User: A phenylalanine sits mid-site on a target helix, one turn from a second, with charged residues around them. The target is a LexA repressor DNA-binding domain-containing protein from Hyphomicrobiales, and the binder is a nanobody.

Target: MTGGLTHQQADTLRFIQAFITESGGAGPSYDEIKDALGLASKSGVNRLLKALEERGRIRRLPHRARAIEIIRGV

Starting nanobody: QVQLQESGGGLVQAGGSLRLSCAASGRTSGIFAMGWYRQAPGKERELVATILSDGSLIYADSVRGRFTIARDNAKNTVYLQMNSLNPEDTAVYYCNAWRRGDSSNGAAQYWGQGTQVTVSS

A model of the two together, with the target as the first chain:
């Protein structure tokens, strides 16, 4: 496991970080994450993001498009 | 607009190796991820490997340890070295690139036309 994450969870986090860096701060959409990770559905994306939230690695803001943030250590 | 051209596909015996290439042309500044996906008959397209602009590598579990992705920035080209091939690796392999958007937050994806890889037993 990578840093306490499964490989898929770690890959998701890396993609989110790269996207935010290159897009000027906006997070990827669920469709973009689905495509980037080769997942069959948005529900699989949601499950991955929930796992990352539960582990304190991302934050999602309700009611806001592209509102995924990476939680970094201090 | 980004154009992606794959090459290197073909027929190979199980246990063999192939090296795929994907050259990007057009508006290549702003590409932040390049990689490979594959689709076998009757299956959904799946990620194989991606290389990110910071050098991070993403691999599907099914190819980890057997496939290696690398990038030649001077040529805007990515390579997929595929070793220890088995019949389950048979698929059309597509190059993919992500480029940052021009005027708003976001990104665009680009796809190649695909190159066939066939692994015989």
């Amino acid at each position: 496991m990578t840093g306490g994450l499964t490989h898929q969870q770690a890959d998701t986090l890396r993609f989110i970080q790269a996207f935010i860096t290159e897009s000027g701060g906006a997070g990827p959409s669920y469709d973009e994450i689905k495509d980037a990770l080769g997942l069959a559905s948005k529900s699989g994306v949601n499950r991955l993001l929930k796992a990352l939230e539960e582990r304190g690695r991302i934050r999602r803001l309700p009611h806001r498009a592209r509102a995924i943030e990476i939680i970094r250590g201090v | 607009q980004v154009q992606l051209q794959e090459s290197g596909g073909g027929l190979v015996q199980a246990g063999g190796s192939l090296r795929l290439s994907c050259a990007a042309s057009g508006r290549t500044s702003g590409i932040f991820a390049m990689g490979w996906y594959r689709q076998a008959p009757g299956k959904e397209r799946e990620l194989v490997a991606t290389i990110l602009s910071d050098g991070s590598l993403i691999y599907a579990d099914s190819v980890r340890g057997r496939f290696t992705i690398a990038r030649d920035n001077a040529k805007n080209t990515v390579y997929l070295q595929m070793n220890s091939l088995n019949p389950e690796d048979t698929a059309v392999y597509y190059c993919n690139a992500w480029r940052r958007g021009d005027s708003s937050n976001g990104a665009a994806q680009y796809w190649g036309q695909g190159t066939q890889v066939t692994v015989s037993s």

How do they meet?

Expert: Every structure and binding outcome here is computed, and none is measured. Numbering is sequential along each chain, not an antibody scheme. The binder's F32 and W98 both touch that phenylalanine, target F19. CDR2 lies against target D11 and R14, while framework Y37, L47 and R64 reach target D35 to L37, H7 and D11. Each mutant is built on and compared with the baseline, the best design so far.

User: In CDR2, I58 rests on target D11, which Y59 only grazes. Would I58Y+Y59H outcompete the baseline?

Expert: No, it is predicted to lose badly, with no reliable bound arrangement. A ring may fit poorly at 58, but the two swaps can't be separated.

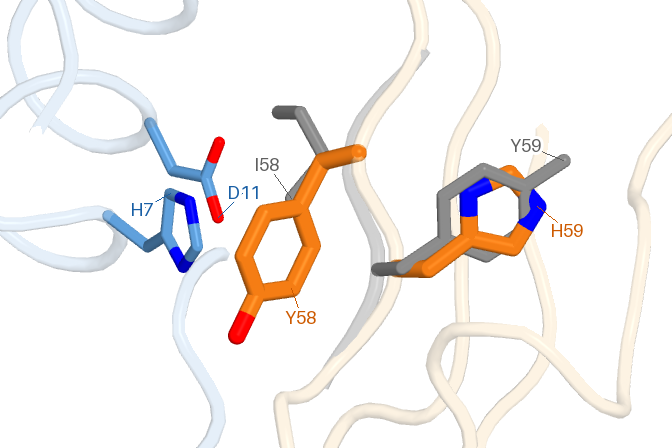
I58Y+Y59H overlaid on the baseline pose, with old side chains gray, new ones orange, and target H7 and D11 blue. Throughout, dashed lines are the polar contacts of just the one model drawn; the text counts only contacts that most of the models share.

User: Nearby, L52 leans on target R14. Does L52D+Y59D leave binding intact?

Expert: No, it severely impairs predicted binding, and no convincing complex forms. Aspartate might seem to suit an arginine, but the pair removes hydrophobic surface and puts negative charge near target D11, and either could hurt.

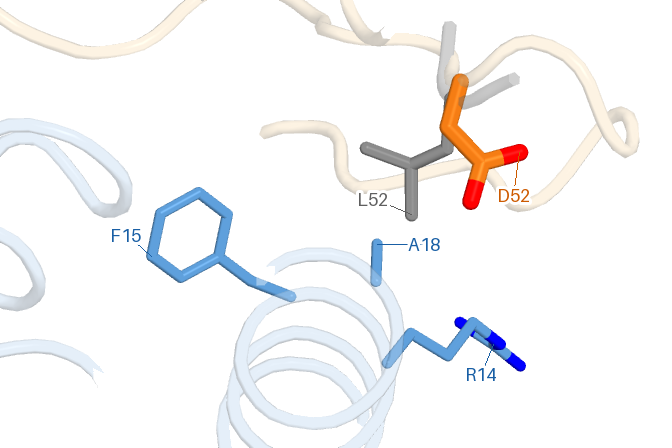
L52D overlaid on the baseline pose, beside target R14, F15 and A18.

User: F32 in CDR1 sits against target A18, F19 and E22. Does F32Y weaken the interaction?

Expert: Yes, the modelled interaction weakens. Tyrosine touches the same residues, so the contacts don't explain it. Its hydroxyl may be costly to bury in this partly nonpolar patch.

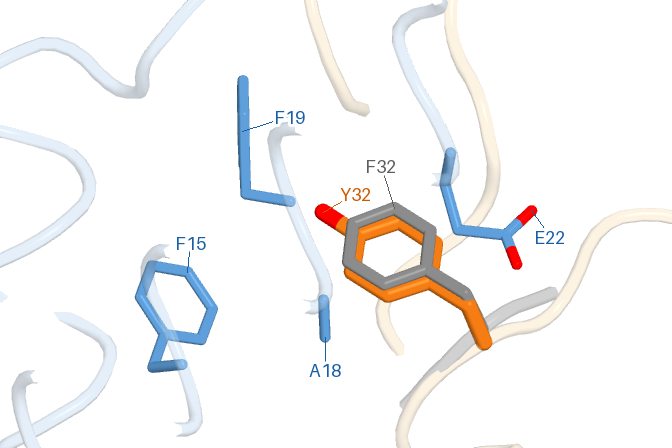
F32Y with target F15, A18, F19 and E22.

User: D102 in CDR3 has no lasting contact with the target. Is the D102S mutant a weaker or stronger partner?

Expert: Apparently neither, by prediction. Serine finds no steady partner either, so the charge here probably matters little.

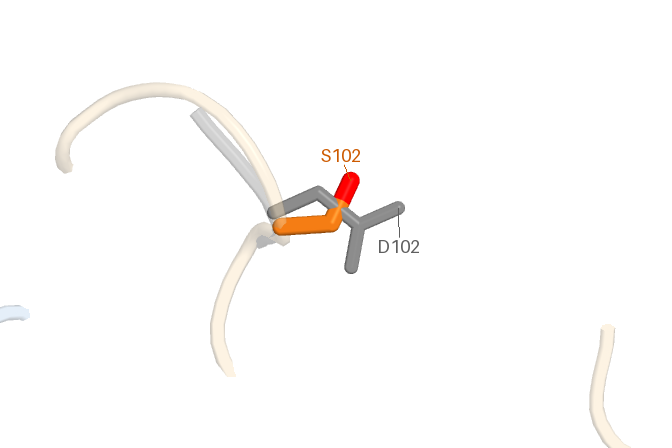
D102S, with no target residue near enough to draw.

User: R100 in CDR3 forms a salt bridge with target E22. Briefly: R100A and binding?

Expert: No predicted effect. Alanine still touches E22, and binder N105 gains a backbone hydrogen bond with target R66. The bridge seems dispensable, or its loss is offset.

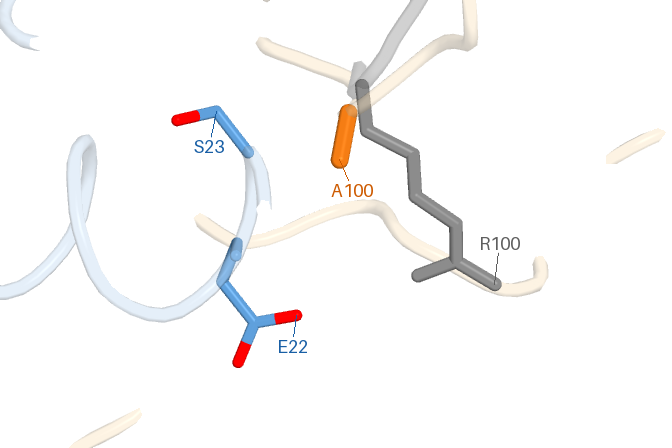
R100A with target E22 and S23.

User: S56 in CDR2 just brushes target R14. After S56T, how well does the nanobody bind?

Expert: About as well as before, the predictions suggest. Threonine lies against R14 and hydrogen-bonds to it, binder D54 gains a salt bridge to R14, and binder L47 reaches target G38. The polar gains may only repay the cost of displacing water.

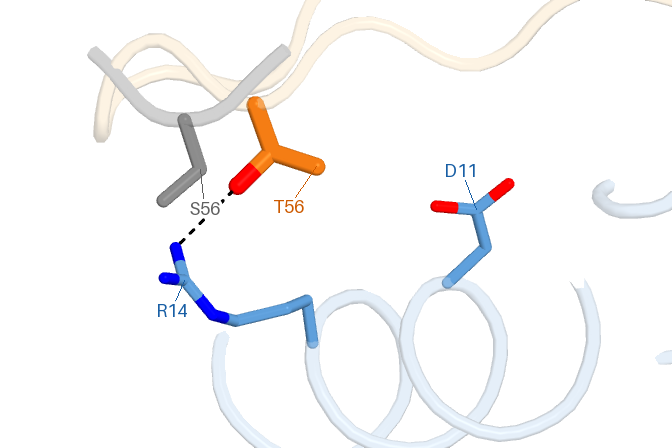
S56T with target D11 and R14.

User: Q109 in CDR3 hydrogen-bonds to target D35. Would the Q109Y mutant outcompete the baseline?

Expert: No, it is expected to lose. Tyrosine also hydrogen-bonds to D35, so the contacts leave the loss unexplained.

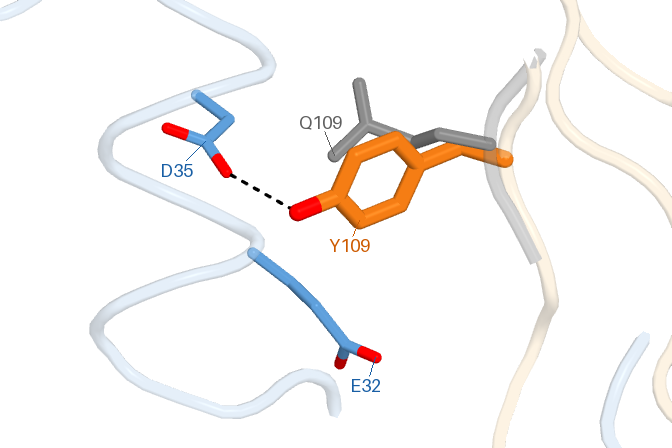
Q109Y with target E32 and D35.

User: L57 in CDR2 hardly reaches target D11 and R14. Does L57H leave binding intact?

Expert: Yes, predicted binding is essentially untouched. Histidine stays just as peripheral, which probably explains the tolerance.

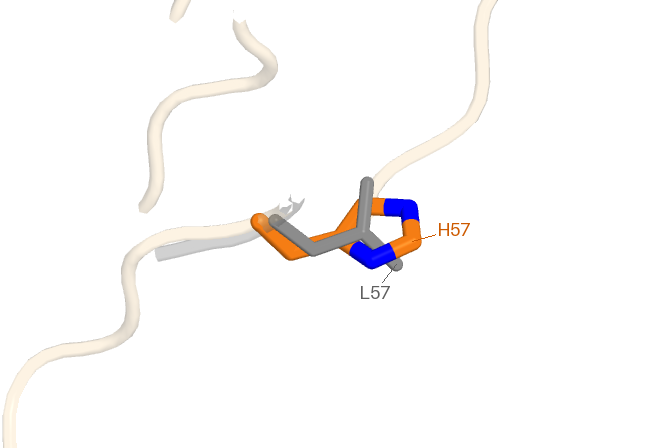
L57H, with no target residue close enough to show.

User: L52 contacts target R14, and S56 skims it. Does L52I+S56Q weaken the interaction?

Expert: No, the computed interaction is essentially unaffected, so the starting design remains the baseline. Isoleucine touches target R14 and A18, and glutamine hydrogen-bonds to R14. Position 52 seems to accept a similar hydrophobe, while a bond from 56 again brings no evident benefit.

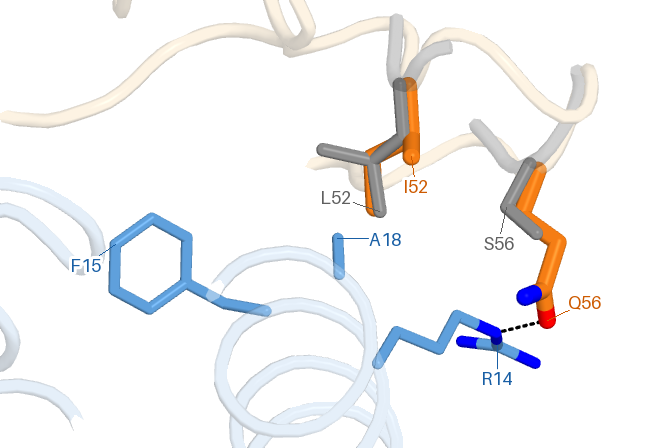
L52I+S56Q with target R14, F15 and A18.

User: N105 in CDR3 touches target A26. Is the N105P mutant a weaker or stronger partner?

Expert: Stronger, it appears from the prediction, and N105P enters the baseline. Proline meets target R66 instead, and binder A107 gains a backbone hydrogen bond with target E32. Proline restricts the backbone, so it may hold CDR3 in a shape that suits the site.

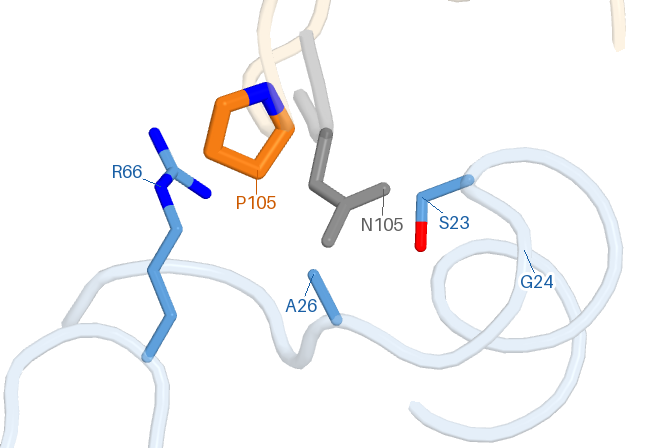
N105P with target S23, G24, A26 and R66.

User: I58 still rests on target D11. Briefly: I58F and binding?

Expert: It impairs predicted binding. The ring reaches target F15 and L37 as well as D11, but binder R64 loses its salt bridge to D11, L52 its contact with target A18, and A107 its bond with target E32. The extra bulk probably shifts the nanobody, costing more elsewhere than it gains locally.

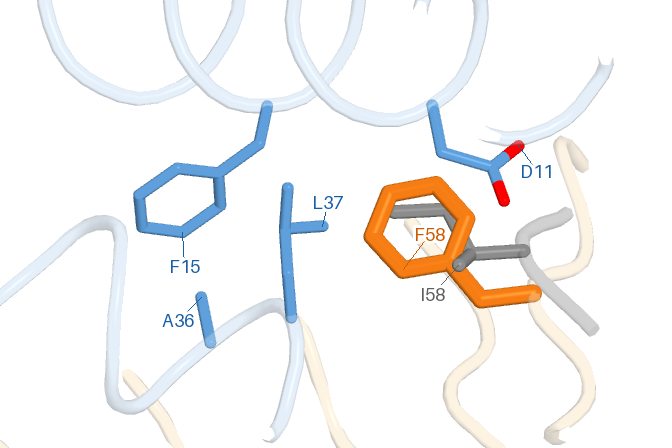
I58F with target D11, F15, A36 and L37.

User: F32 covers target A18, F19 and E22, while G106 in CDR3 only grazes target F19, E32 and R66. After F32W+G106V, how well does the nanobody bind?

Expert: Better than before, as modelled, and both swaps are carried forward. Tryptophan adds target F15, valine nestles against target F19, S23 and R66, and binder S53 hydrogen-bonds to target E22. In exchange, binder Y37 loses its bond to the target's D35 backbone, W98 leaves target A36, and P105 leaves R66. Fuller burial of the two phenylalanines plausibly outweighs that, though neither swap can be credited alone.

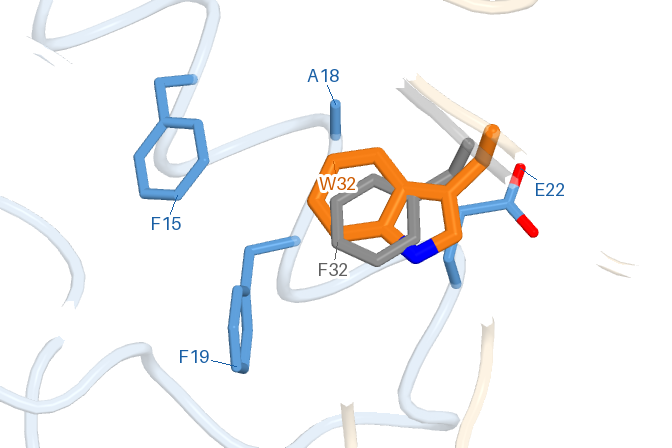
F32W with target F15, A18, F19 and E22.

User: W98 in CDR3 lies across target F15, F19 and E32. Would the W98M mutant outcompete the baseline?

Expert: No, it is predicted to lose by a wide margin. Methionine keeps only F15. Binder Y37 regains its bond to target D35, but V106, L52 and R64 lose interactions with target F19, A18 and H7, respectively. A slim, flexible chain probably can't replace the broad ring that supports the surrounding interface.

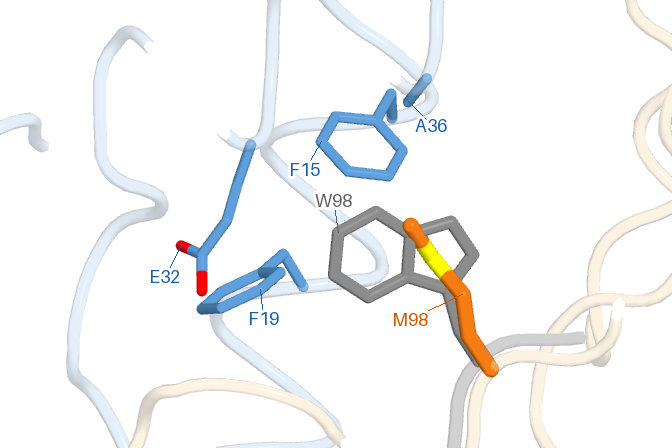
W98M with target F15, F19, E32 and A36.

User: R100 still pairs with target E22. Does R100Q leave binding intact?

Expert: Yes, computed binding hardly moves. Glutamine touches E22 and hydrogen-bonds to it, suggesting that a neutral partner is enough.

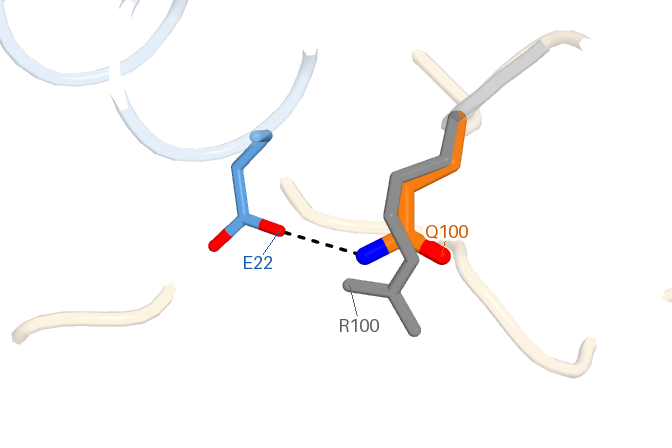
R100Q with target E22.

User: Does R100K, at that same salt bridge, weaken the interaction?

Expert: No, it is predicted to be essentially unaffected, and the baseline keeps arginine. Lysine preserves the bridge, while binder V106 slips off target R66. With alanine and glutamine also tolerated, this position seems to contribute little.

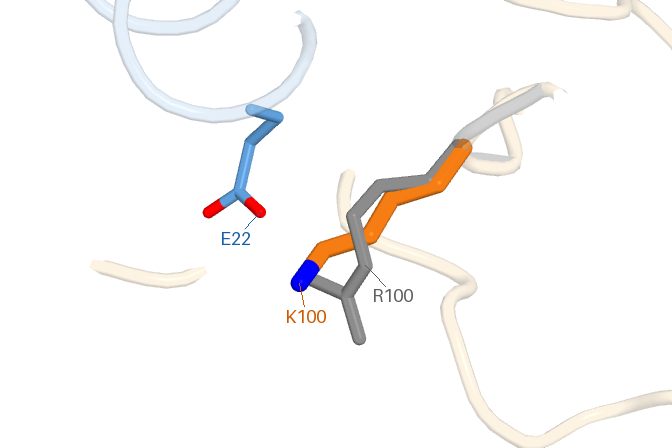
R100K with target E22.

User: Y59 makes only glancing contact with target D11. Is the Y59A mutant a weaker or stronger partner?

Expert: Stronger, by prediction, so Y59A joins the baseline. Position 59 now makes a backbone hydrogen bond to D11. Binder I58 settles against target R14, D61 against target H7, and Q109 against target D35, although R64 loses its hydrogen bond to H7. Removing a mostly idle ring may let the backbone approach the helix more closely.

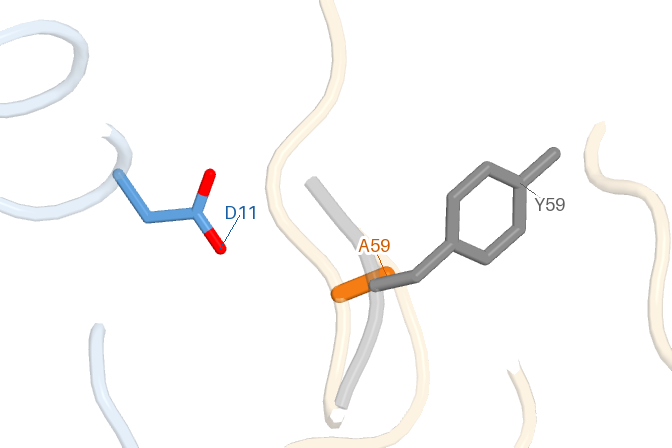
Y59A with target D11.

User: L52 now touches target R14 and A18, and I58 touches target D11 and R14. Briefly: L52S+I58T and binding?

Expert: It greatly impairs predicted binding, leaving no trustworthy placement on the target. Smaller, polar side chains probably fail to cover A18 and the nonpolar stem of R14, though each swap's share is unknown.

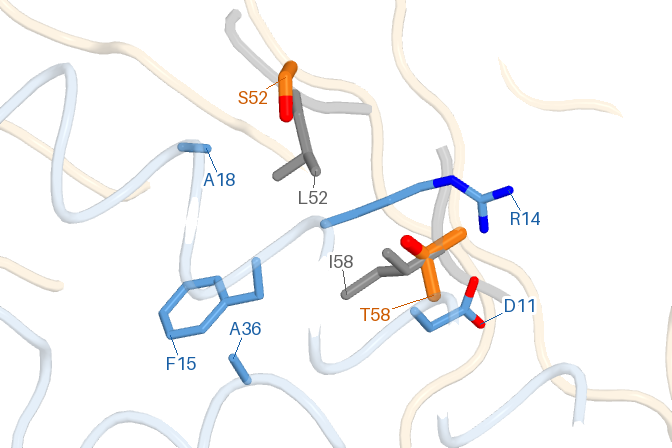
L52S+I58T overlaid on the baseline pose, near target D11, R14, F15, A18 and A36.

User: W32 spans target F15, A18, F19 and E22, with I58 on target D11 and R14. After W32I+I58Q, how well does the nanobody bind?

Expert: It is expected to bind far less well, and no dependable complex emerges. Losing the large ring and making 58 polar plausibly loosens two holds on the same helix, but either could dominate.

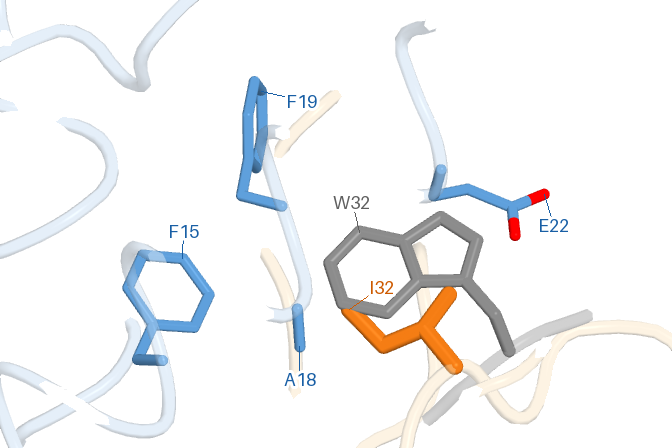
W32I with target F15, A18, F19 and E22.

User: A59 has its backbone bond to target D11, and Q109 touches and hydrogen-bonds to target D35. Would A59H+Q109K outcompete the baseline?

Expert: No, the prediction has it losing. Histidine keeps the backbone bond and lysine forms a salt bridge with D35, but binder D61 leaves target H7 and R64 loses its bridge to D11. Renewed bulk at 59 may be responsible, though lysine could contribute.

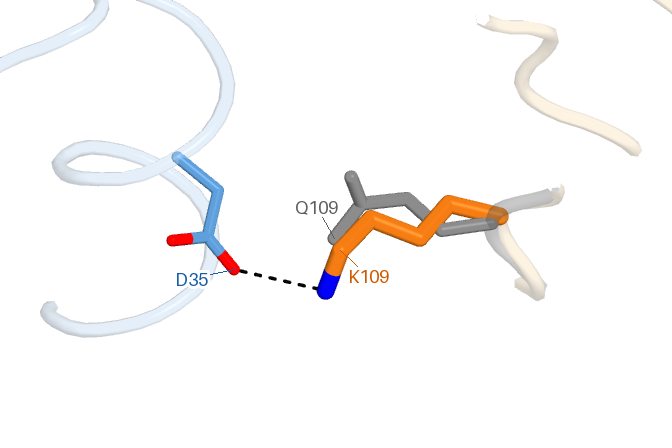
Q109K with target D35.

User: Which design comes out best overall?

Expert: The one carrying F32W+Y59A+N105P+G106V. It is predicted to bind far better than the start, with a confidently modelled interface.

Final nanobody: QVQLQESGGGLVQAGGSLRLSCAASGRTSGIWAMGWYRQAPGKERELVATILSDGSLIAADSVRGRFTIARDNAKNTVYLQMNSLNPEDTAVYYCNAWRRGDSSPVAAQYWGQGTQVTVSS

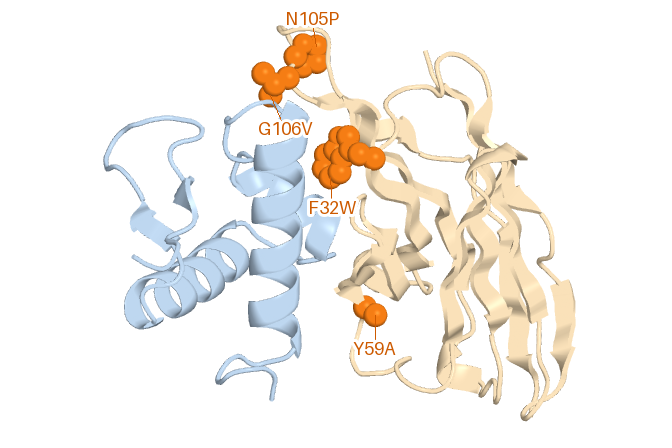
The final complex, with the target pale blue, the binder pale orange, and the side chains of F32W+Y59A+N105P+G106V as orange spheres.

User: What does this target want from a binder?

Expert: The predictions favor broad hydrophobic cover over target F15 and F19, supplied by W98 and by W32 together with V106, with proline at 105 probably shaping the loop. Along target D11, R14 and A18, they favor medium aliphatic side chains, leucine or isoleucine at 52 and isoleucine at 58, plus a small alanine at 59. At the rim, they favor keeping glutamine at 109 and the bridge from R64 to target D11. Binder positions 56, 57, 100 and 102 tolerate the swaps tried, and added polar contacts alone promise little. The predictions disfavor methionine at 98, tyrosine at 32 or 109, rings at 58, and combinations that make 52 or 58 polar.